# A minibinder for a DUF4440 domain-containing protein

The target was a DUF4440 domain-containing protein from Betaproteobacteria. Its binding site spanned strands, a helix and neighbouring loops.

Target sequence: MPMNLDPDLTAAVRHLIDSGCHYRMEALAACYAPDLRIVMVSENGETLTFDYAQNLAFFQSLKDAGAAPLNTAVIFNHAEAHEGIGYVSATRRMDLGQGEKRIVFTLMLRHDGARWQVFREHAVITGAASLLSKGNP

Starting 69-residue minibinder: SEKSYISPYILDLILNAIARAAKNARDEGDPTSEEADAAATKAVRHLFKEYSSDVSVEEAIEMAKKKIQ

The predicted pose of the binder on its target:
């Protein structure tokens, strides 16, 4: 059975991705709820948590350093809305300072009456993206 | 108002990202060492306007410059 991808959620997440990757800081800040918590699991199993301010500090710092836009490509694995809560799984390729990696994001979003905002994110770095492109004998 | 705190661990990750971005900045090609240092300095100073840390802004700038090298 094909996945039912909620179009409002996928649009909200695409807007978040585009805003962050191009360092549109006001737009990006509006995509997150103030109670944001992000858990990132690196390839070696270490975990790191970010709150709202720390997440925005990361992107602002890249902007101030003159970083090129990040990779906006995304594959949605799941997108479901239920009683004002959104649940999205997406796979991305990003270089956050250690080379390009494949990262699976699980996002929980809350609708505040005007827009969807992410309030929980779990990001798992699953491997080096370059190993996946070897493959056409 | 109170500045949001950045732990030394989070700061180190942010400084790594700043250093990599400063080395590889933009579609203008590779910057000179002086340009990369200036870009990193600007980013760290802006960060410390909004956030607090266990290290001084001057210490954080030197950490970022070392990571560029």
């Amino acid at each position: 059975m094909p996945m039912n991808l909620d179009p409002d959620l996928t649009a909200a997440v695409r807007h978040l991705i585009d805003s962050g990757c191009h360092y549109r800081m006001e737009a990006l800040a509006a995509c997150y709820a103030p109670d944001l918590r992000i858990v990132m699991v690196s390839e070696n199993g270490e975990t790191l948590t970010f709150d709202y301010a720390q997440n925005l500090a990361f992107f602002q710092s890249l902007k101030d350093a003159g970083a090129a836009p990040l990779n906006t490509a995304v594959i949605f694995n799941h997108a479901e809305a239920h009683e004002g809560i959104g649940y999205v799984s997406a796979t991305r390729r990003m270089d956050l300072g250690q080379g390009e990696k494949r990262i699976v994001f699980t996002l929980m979003l809350r609708h505040d009456g005007a827009r969807w905002q992410v309030f929980r994110e779990h990001a798992v770095i699953t491997g080096a993206a370059s190993l996946l492109s070897k493959g056409n004998p | 108002s109170e500045k949001s705190y950045i732990s030394p661990y989070i700061l180190d990750l942010i400084l790594n990202a700043i250093a990599r971005a400063a080395k590889n900045a933009r579609d203008e090609g590779d910057p000179t060492s002086e340009e990369a240092d200036a870009a990193a300095t600007k980013a760290v100073r802006h960060l410390f306007k909004e956030y607090s840390s266990d290290v001084s802004v001057e210490e954080a700038i030197e950490m970022a410059k070392k990571k560029i090298q």

Initially, the binder's first helix lay against target Leu48, Phe50 and Phe58 and reached the loop around Asp95. Its second helix met target Gln60, Asp64 and Ala65. All structures and binding outcomes here were computed, not measured.

Each mutant was built from, and compared with, the incumbent, the best design up to that point. Mutations always refer to the binder.

## Ile18His and Tyr51Met

With Ile18His and Tyr51Met, the target was predicted to be held more weakly. Binder Ile18 had rested on target Ser61, and binder Tyr51 on target Ala57. The mutant could not be placed reliably, so contacts offered no explanation, and neither mutation could be blamed alone.

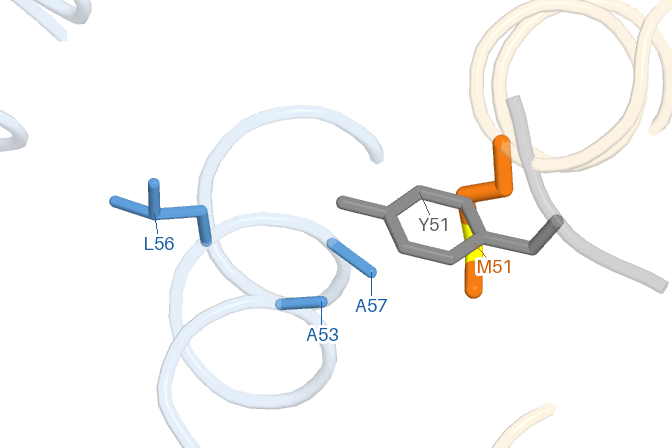
Tyr51Met overlaid on the earlier pose, with the old side chain gray, the new one orange, and target Ala53, Leu56 and Ala57 blue. Throughout, dashed lines are the polar contacts of just the one model drawn; the text counts only contacts that most of the models share.

## Ile14Glu

The binder with Ile14Glu was predicted to underperform the incumbent. In the first helix, Ile14 had grazed target Phe58 and Ser61. A carboxylate may be costly to bury beside an aromatic ring, although the mutant's placement was too uncertain to confirm this.

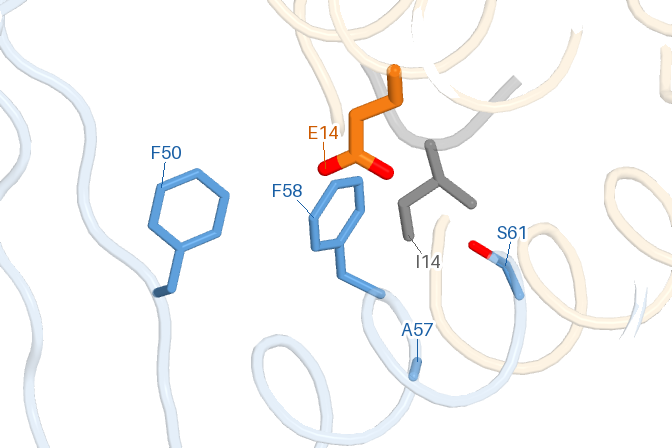
Ile14Glu with target Phe50, Ala57, Phe58 and Ser61.

## Tyr51Phe

In predicted binding, the Tyr51Phe mutant was greatly improved, and it became the incumbent. This loop residue exchanged contact with target Ala57 for Leu48, Phe50 and Gln54. Losing the hydroxyl probably let the ring settle on this largely nonpolar patch. The binder's N-terminus also gained hydrogen bonds to target Asp51 and Gln54, while binder His46 lost its bond to target Asp64.

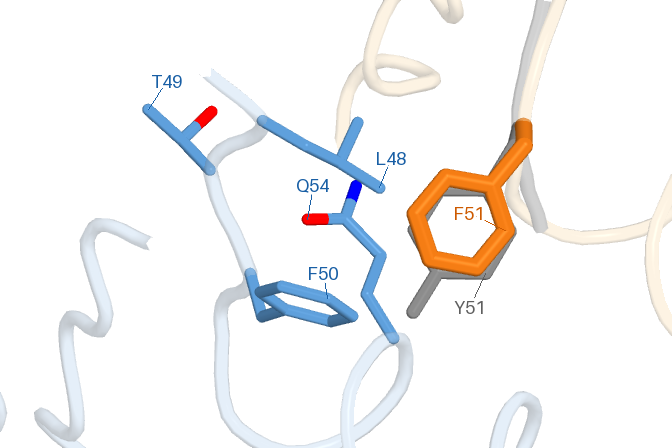
Tyr51Phe, with the old binder overlaid on the new pose, beside target Leu48, Thr49, Phe50 and Gln54.

## Ser4Ala

In the modelled complex, Ser4Ala bound far less favorably than the incumbent. Ser4, in the binder's N-terminal loop, had hydrogen-bonded to target Thr49, including its backbone. Alanine, lacking a hydroxyl, merely touched target Gln54, and binder Ile10 lost contact with target Ser42, Glu46 and Thr47. The serine apparently pinned this end of the binder to the strand.

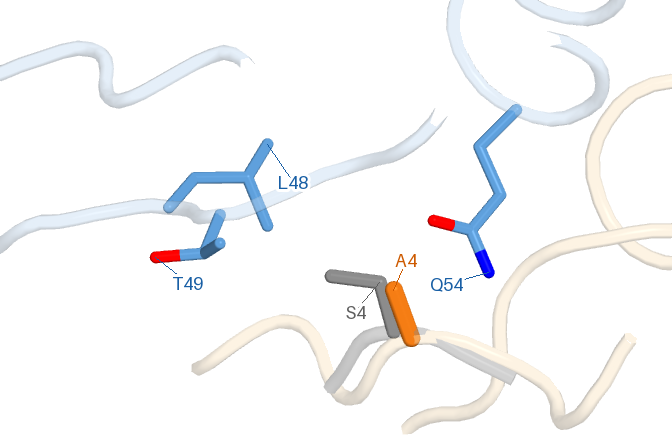
Ser4Ala with target Leu48, Thr49 and Gln54.

## Ala17Met

Predicted affinity following Ala17Met turned out higher, and the mutation was carried forward. From the first helix, alanine had scarcely reached target Leu62, Leu96 and Gly97. Methionine nestled against target Phe58, Leu62 and Leu96, suggesting that its long, flexible side chain filled a hydrophobic hollow.

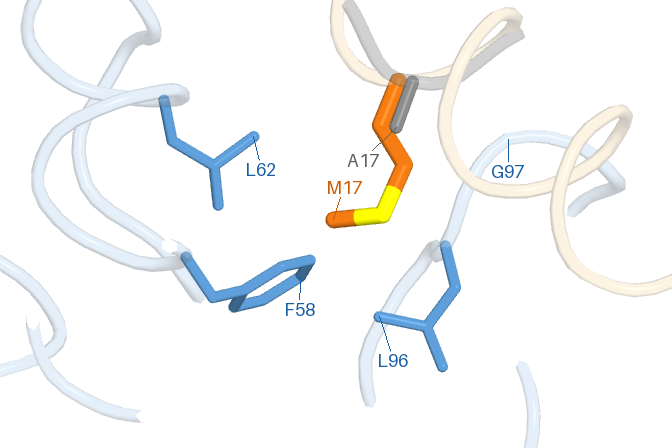
Ala17Met with target Phe58, Leu62, Leu96 and Gly97.

## Leu13Ile and Ile18Val

The mutant with Leu13Ile and Ile18Val looked like a step backward in the predictions. Binder residue 13 shifted from target Gln98 to Leu96. Binder residue 18 lost its faint contacts with target Ser61 and Leu62, still brushing Ala65. Added β-branching at 13 or shorter reach at 18 could have hurt this first-helix pair, but the effects were not separated.

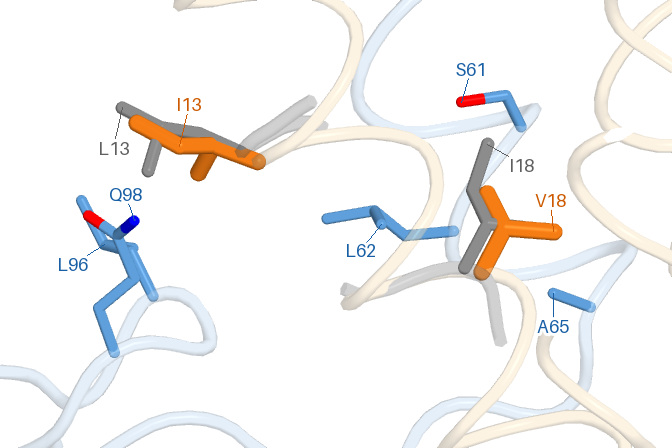
Leu13Ile and Ile18Val with target Ser61, Leu62, Ala65, Leu96 and Gln98.

## Glu50Tyr

With Glu50Tyr, the target was expected to be held about equally tightly, so the incumbent stayed. This second-helix mutation removed a negative charge near target Asp51, kept the packing against Ala53, Gln54 and Ala57, and added a backbone hydrogen bond to Gln54. The charge repulsion had presumably cost little.

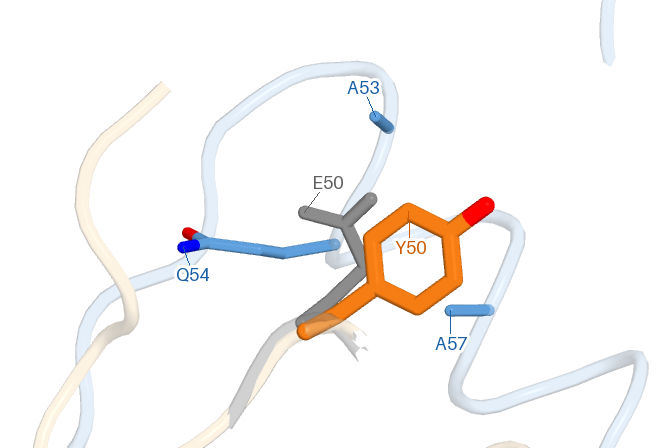
Glu50Tyr with target Ala53, Gln54 and Ala57.

## Ala25Met

The binder with Ala25Met roughly matched the incumbent in predicted binding and was set aside. Methionine turned a glancing contact between the first helix and target Gly66 into a fuller one, but a loop glycine probably offered little nonpolar surface to bury.

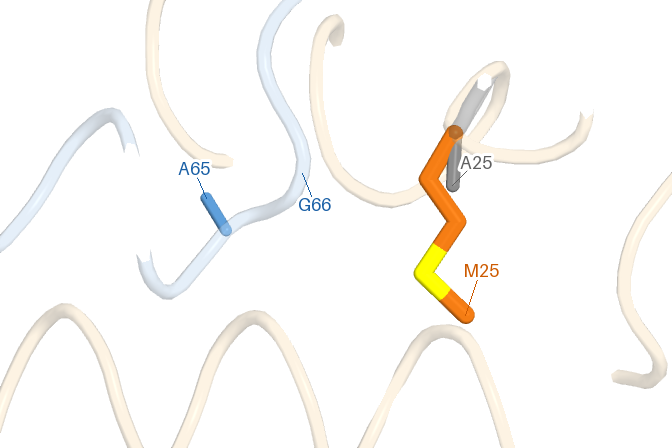
Ala25Met with target Ala65 and Gly66.

## Lys3Tyr

Computed binding of the Lys3Tyr mutant was severely impaired. In the N-terminal loop, lysine had only skimmed target Gln54, whereas the tyrosine's backbone hydrogen-bonded to target Thr49. Binder Ile10 lost contact with target Met40, but hydrogen bonds appeared elsewhere. The contacts did not explain so large a decline.

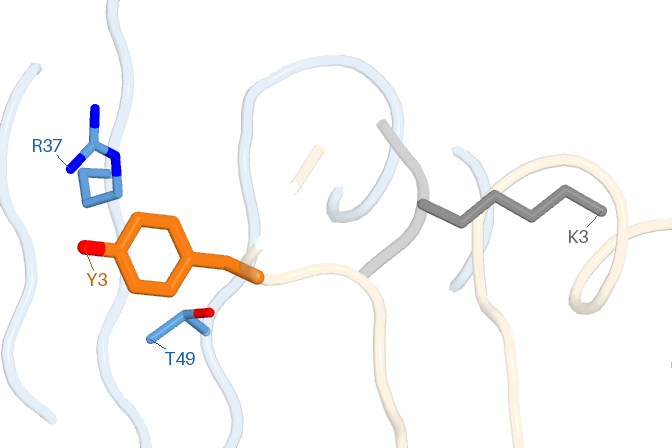
Lys3Tyr, with the old binder overlaid on the new pose, beside target Arg37 and Thr49.

## Arg20Lys

In the modelled complex, Arg20Lys bound about as favorably as the incumbent and was not kept. Both side chains made a salt bridge from the first helix to target Asp95, so either positive group seemed to serve.

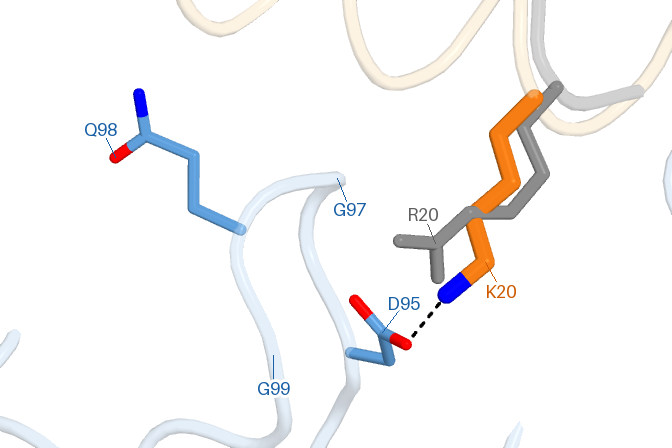
Arg20Lys with target Asp95, Gly97, Gln98 and Gly99.

## Leu13Asn and Pro31Tyr

Computed affinity following Leu13Asn and Pro31Tyr came out higher, and both entered the incumbent. Asparagine kept leucine's contact with target Gln98 and added a hydrogen bond to it. In a binder loop, Pro31 had made no lasting contact, while tyrosine lightly touched target Asp64, Ala65 and Gly66. Pairing two amides plausibly helped, but neither mutation was tested alone.

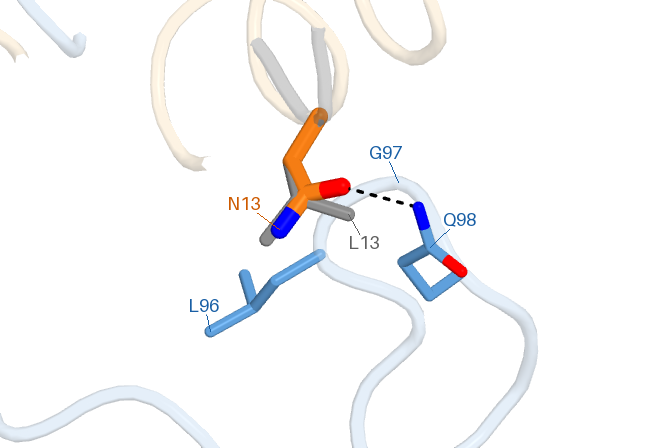
Leu13Asn with target Leu96, Gly97 and Gln98.

## Asn13Ser

The Asn13Ser mutant looked like a wash in the predictions, and asparagine stayed. Serine preserved the packing and hydrogen bond with target Gln98 and also touched Gly97. Either small polar side chain apparently suited this target loop.

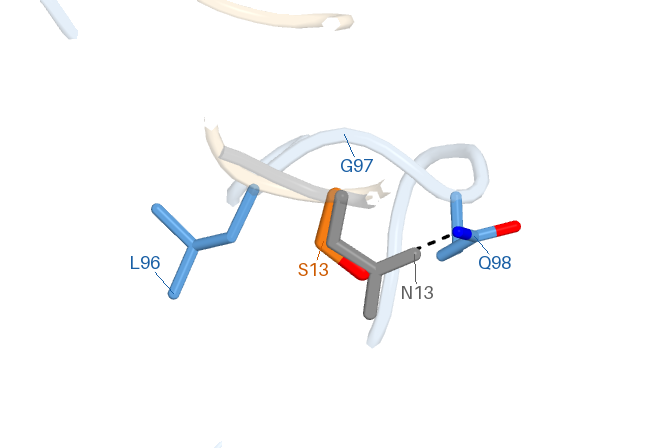
Asn13Ser with target Leu96, Gly97 and Gln98.

## His46Arg

With His46Arg, the predicted hold on the target was about the same, so histidine remained. From the second helix, it lay against target Ala57 and Gln60. Arginine met target Gln60 and Ser61 and formed a salt bridge with Asp64. Any benefit may have been offset as binder Leu47 parted from target Phe58.

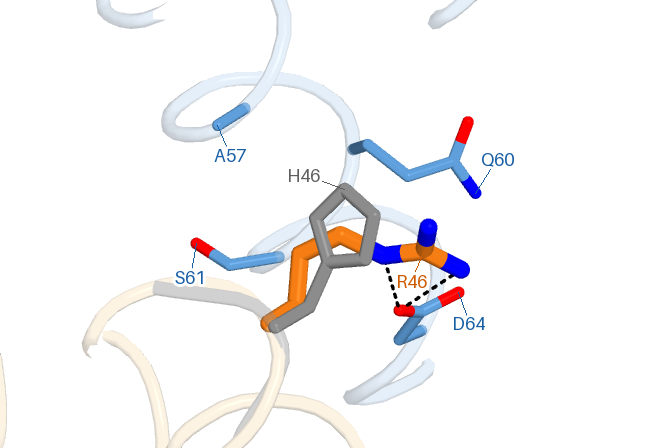
His46Arg with target Ala57, Gln60, Ser61 and Asp64.

## Ala21Leu

The binder with Ala21Leu was computed to be about level with the incumbent and was not retained. This first-helix residue kept touching target Ala65 but traded Ala67 for Leu62. Among other shifts, binder Ala22 lost its backbone hydrogen bond with target Ala65, so gains and losses may have cancelled.

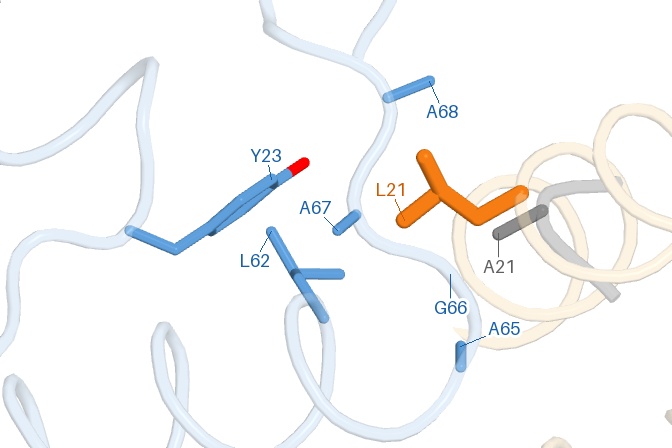
Ala21Leu with target Leu62, Ala65, Ala67 and their neighbours.

## Asn16Ser and Glu50Phe

With Asn16Ser and Glu50Phe, predicted binding was essentially unchanged, and neither was carried forward. Residue 16, in the first helix, swapped a hydrogen bond to the backbone of target Gly97 for one to Gln98. Phenylalanine preserved glutamate's packing against target Ala53, Gln54 and Ala57. Removing the charge again brought no evident benefit, although the companion mutation could have masked one.

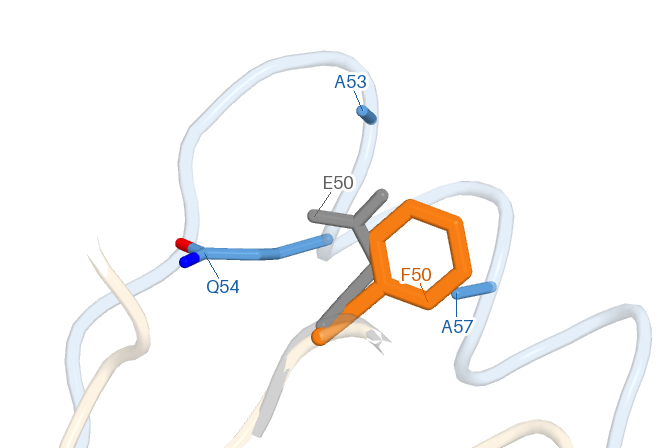
Glu50Phe with target Ala53, Gln54 and Ala57.

## Asn16Gln

As modelled, Asn16Gln bound about as favorably as the incumbent, which stayed. The longer amide still touched target Gly97 but lost the hydrogen bond to its backbone, suggesting that this bond contributed little.

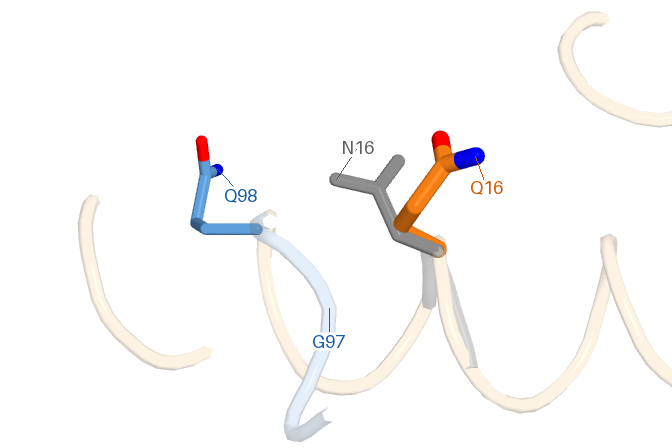
Asn16Gln with target Gly97 and Gln98.

## Tyr9Arg and Glu50Pro

Predicted affinity following Tyr9Arg and Glu50Pro turned out far lower. In the first helix, arginine kept tyrosine's contact with target Asn44 and added a salt bridge to Glu46. Proline retained target Gln54 and Ala57 but lost Ala53. Binder Ile10 also left target Ser42 and Thr47, and binder Leu47 left target Phe58. Proline, having no backbone NH, may have distorted the second helix, but losing the tyrosine could also have mattered.

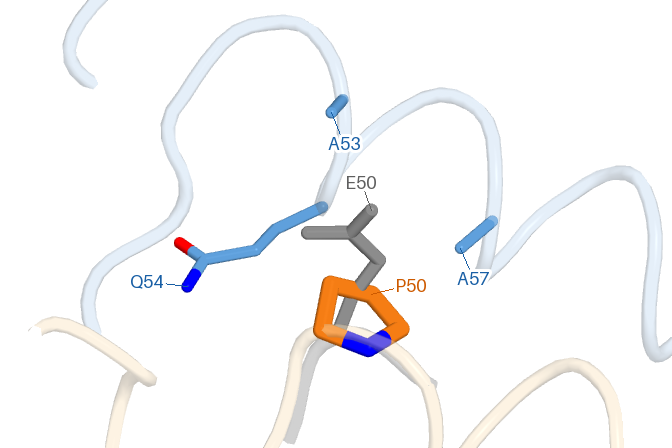
Glu50Pro with target Ala53, Gln54 and Ala57.

## The final design and what the target wanted

The best design carried Leu13Asn, Ala17Met, Pro31Tyr and Tyr51Phe, and was predicted to bind far better than the start.

Final sequence: SEKSYISPYILDNILNMIARAAKNARDEGDYTSEEADAAATKAVRHLFKEFSSDVSVEEAIEMAKKKIQ

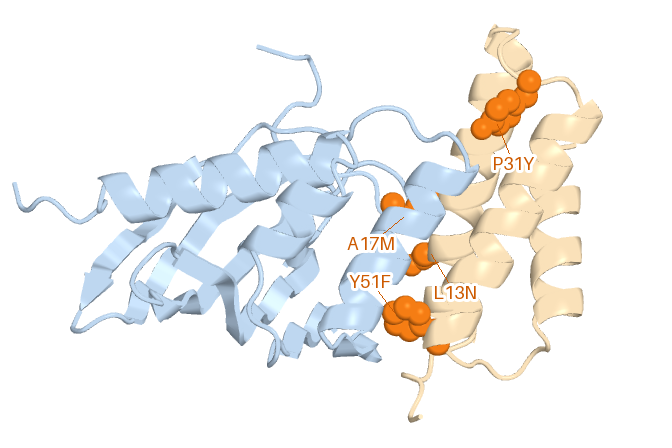
The final complex, with the target pale blue, the binder pale orange and side chains that differ from the start as orange spheres.

The predictions favored nonpolar side chains on the target's hydrophobic patches. These were phenylalanine at binder position 51, against target Leu48 and Phe50, and methionine at binder position 17, against target Phe58, Leu62 and Leu96. Binder Ile10 covered the strands, while binder Ile14 and Leu47 met target Phe58.

Around this core, they favored serine at binder position 4, bonded to target Thr49. Asparagine or serine at binder position 13 paired with target Gln98, though both were tested only alongside binder Tyr31. Binder positions 16, 20, 21, 25 and 46 tolerated the replacements tried without gain, as position 50 did aromatic rings.

The predictions argued against removing the binder's hydroxyl at position 4, or placing glutamate at 14 or tyrosine at 3. They also disfavored both double mutants that replaced Ile18 and, strongly, Tyr9Arg combined with the helix proline of Glu50Pro.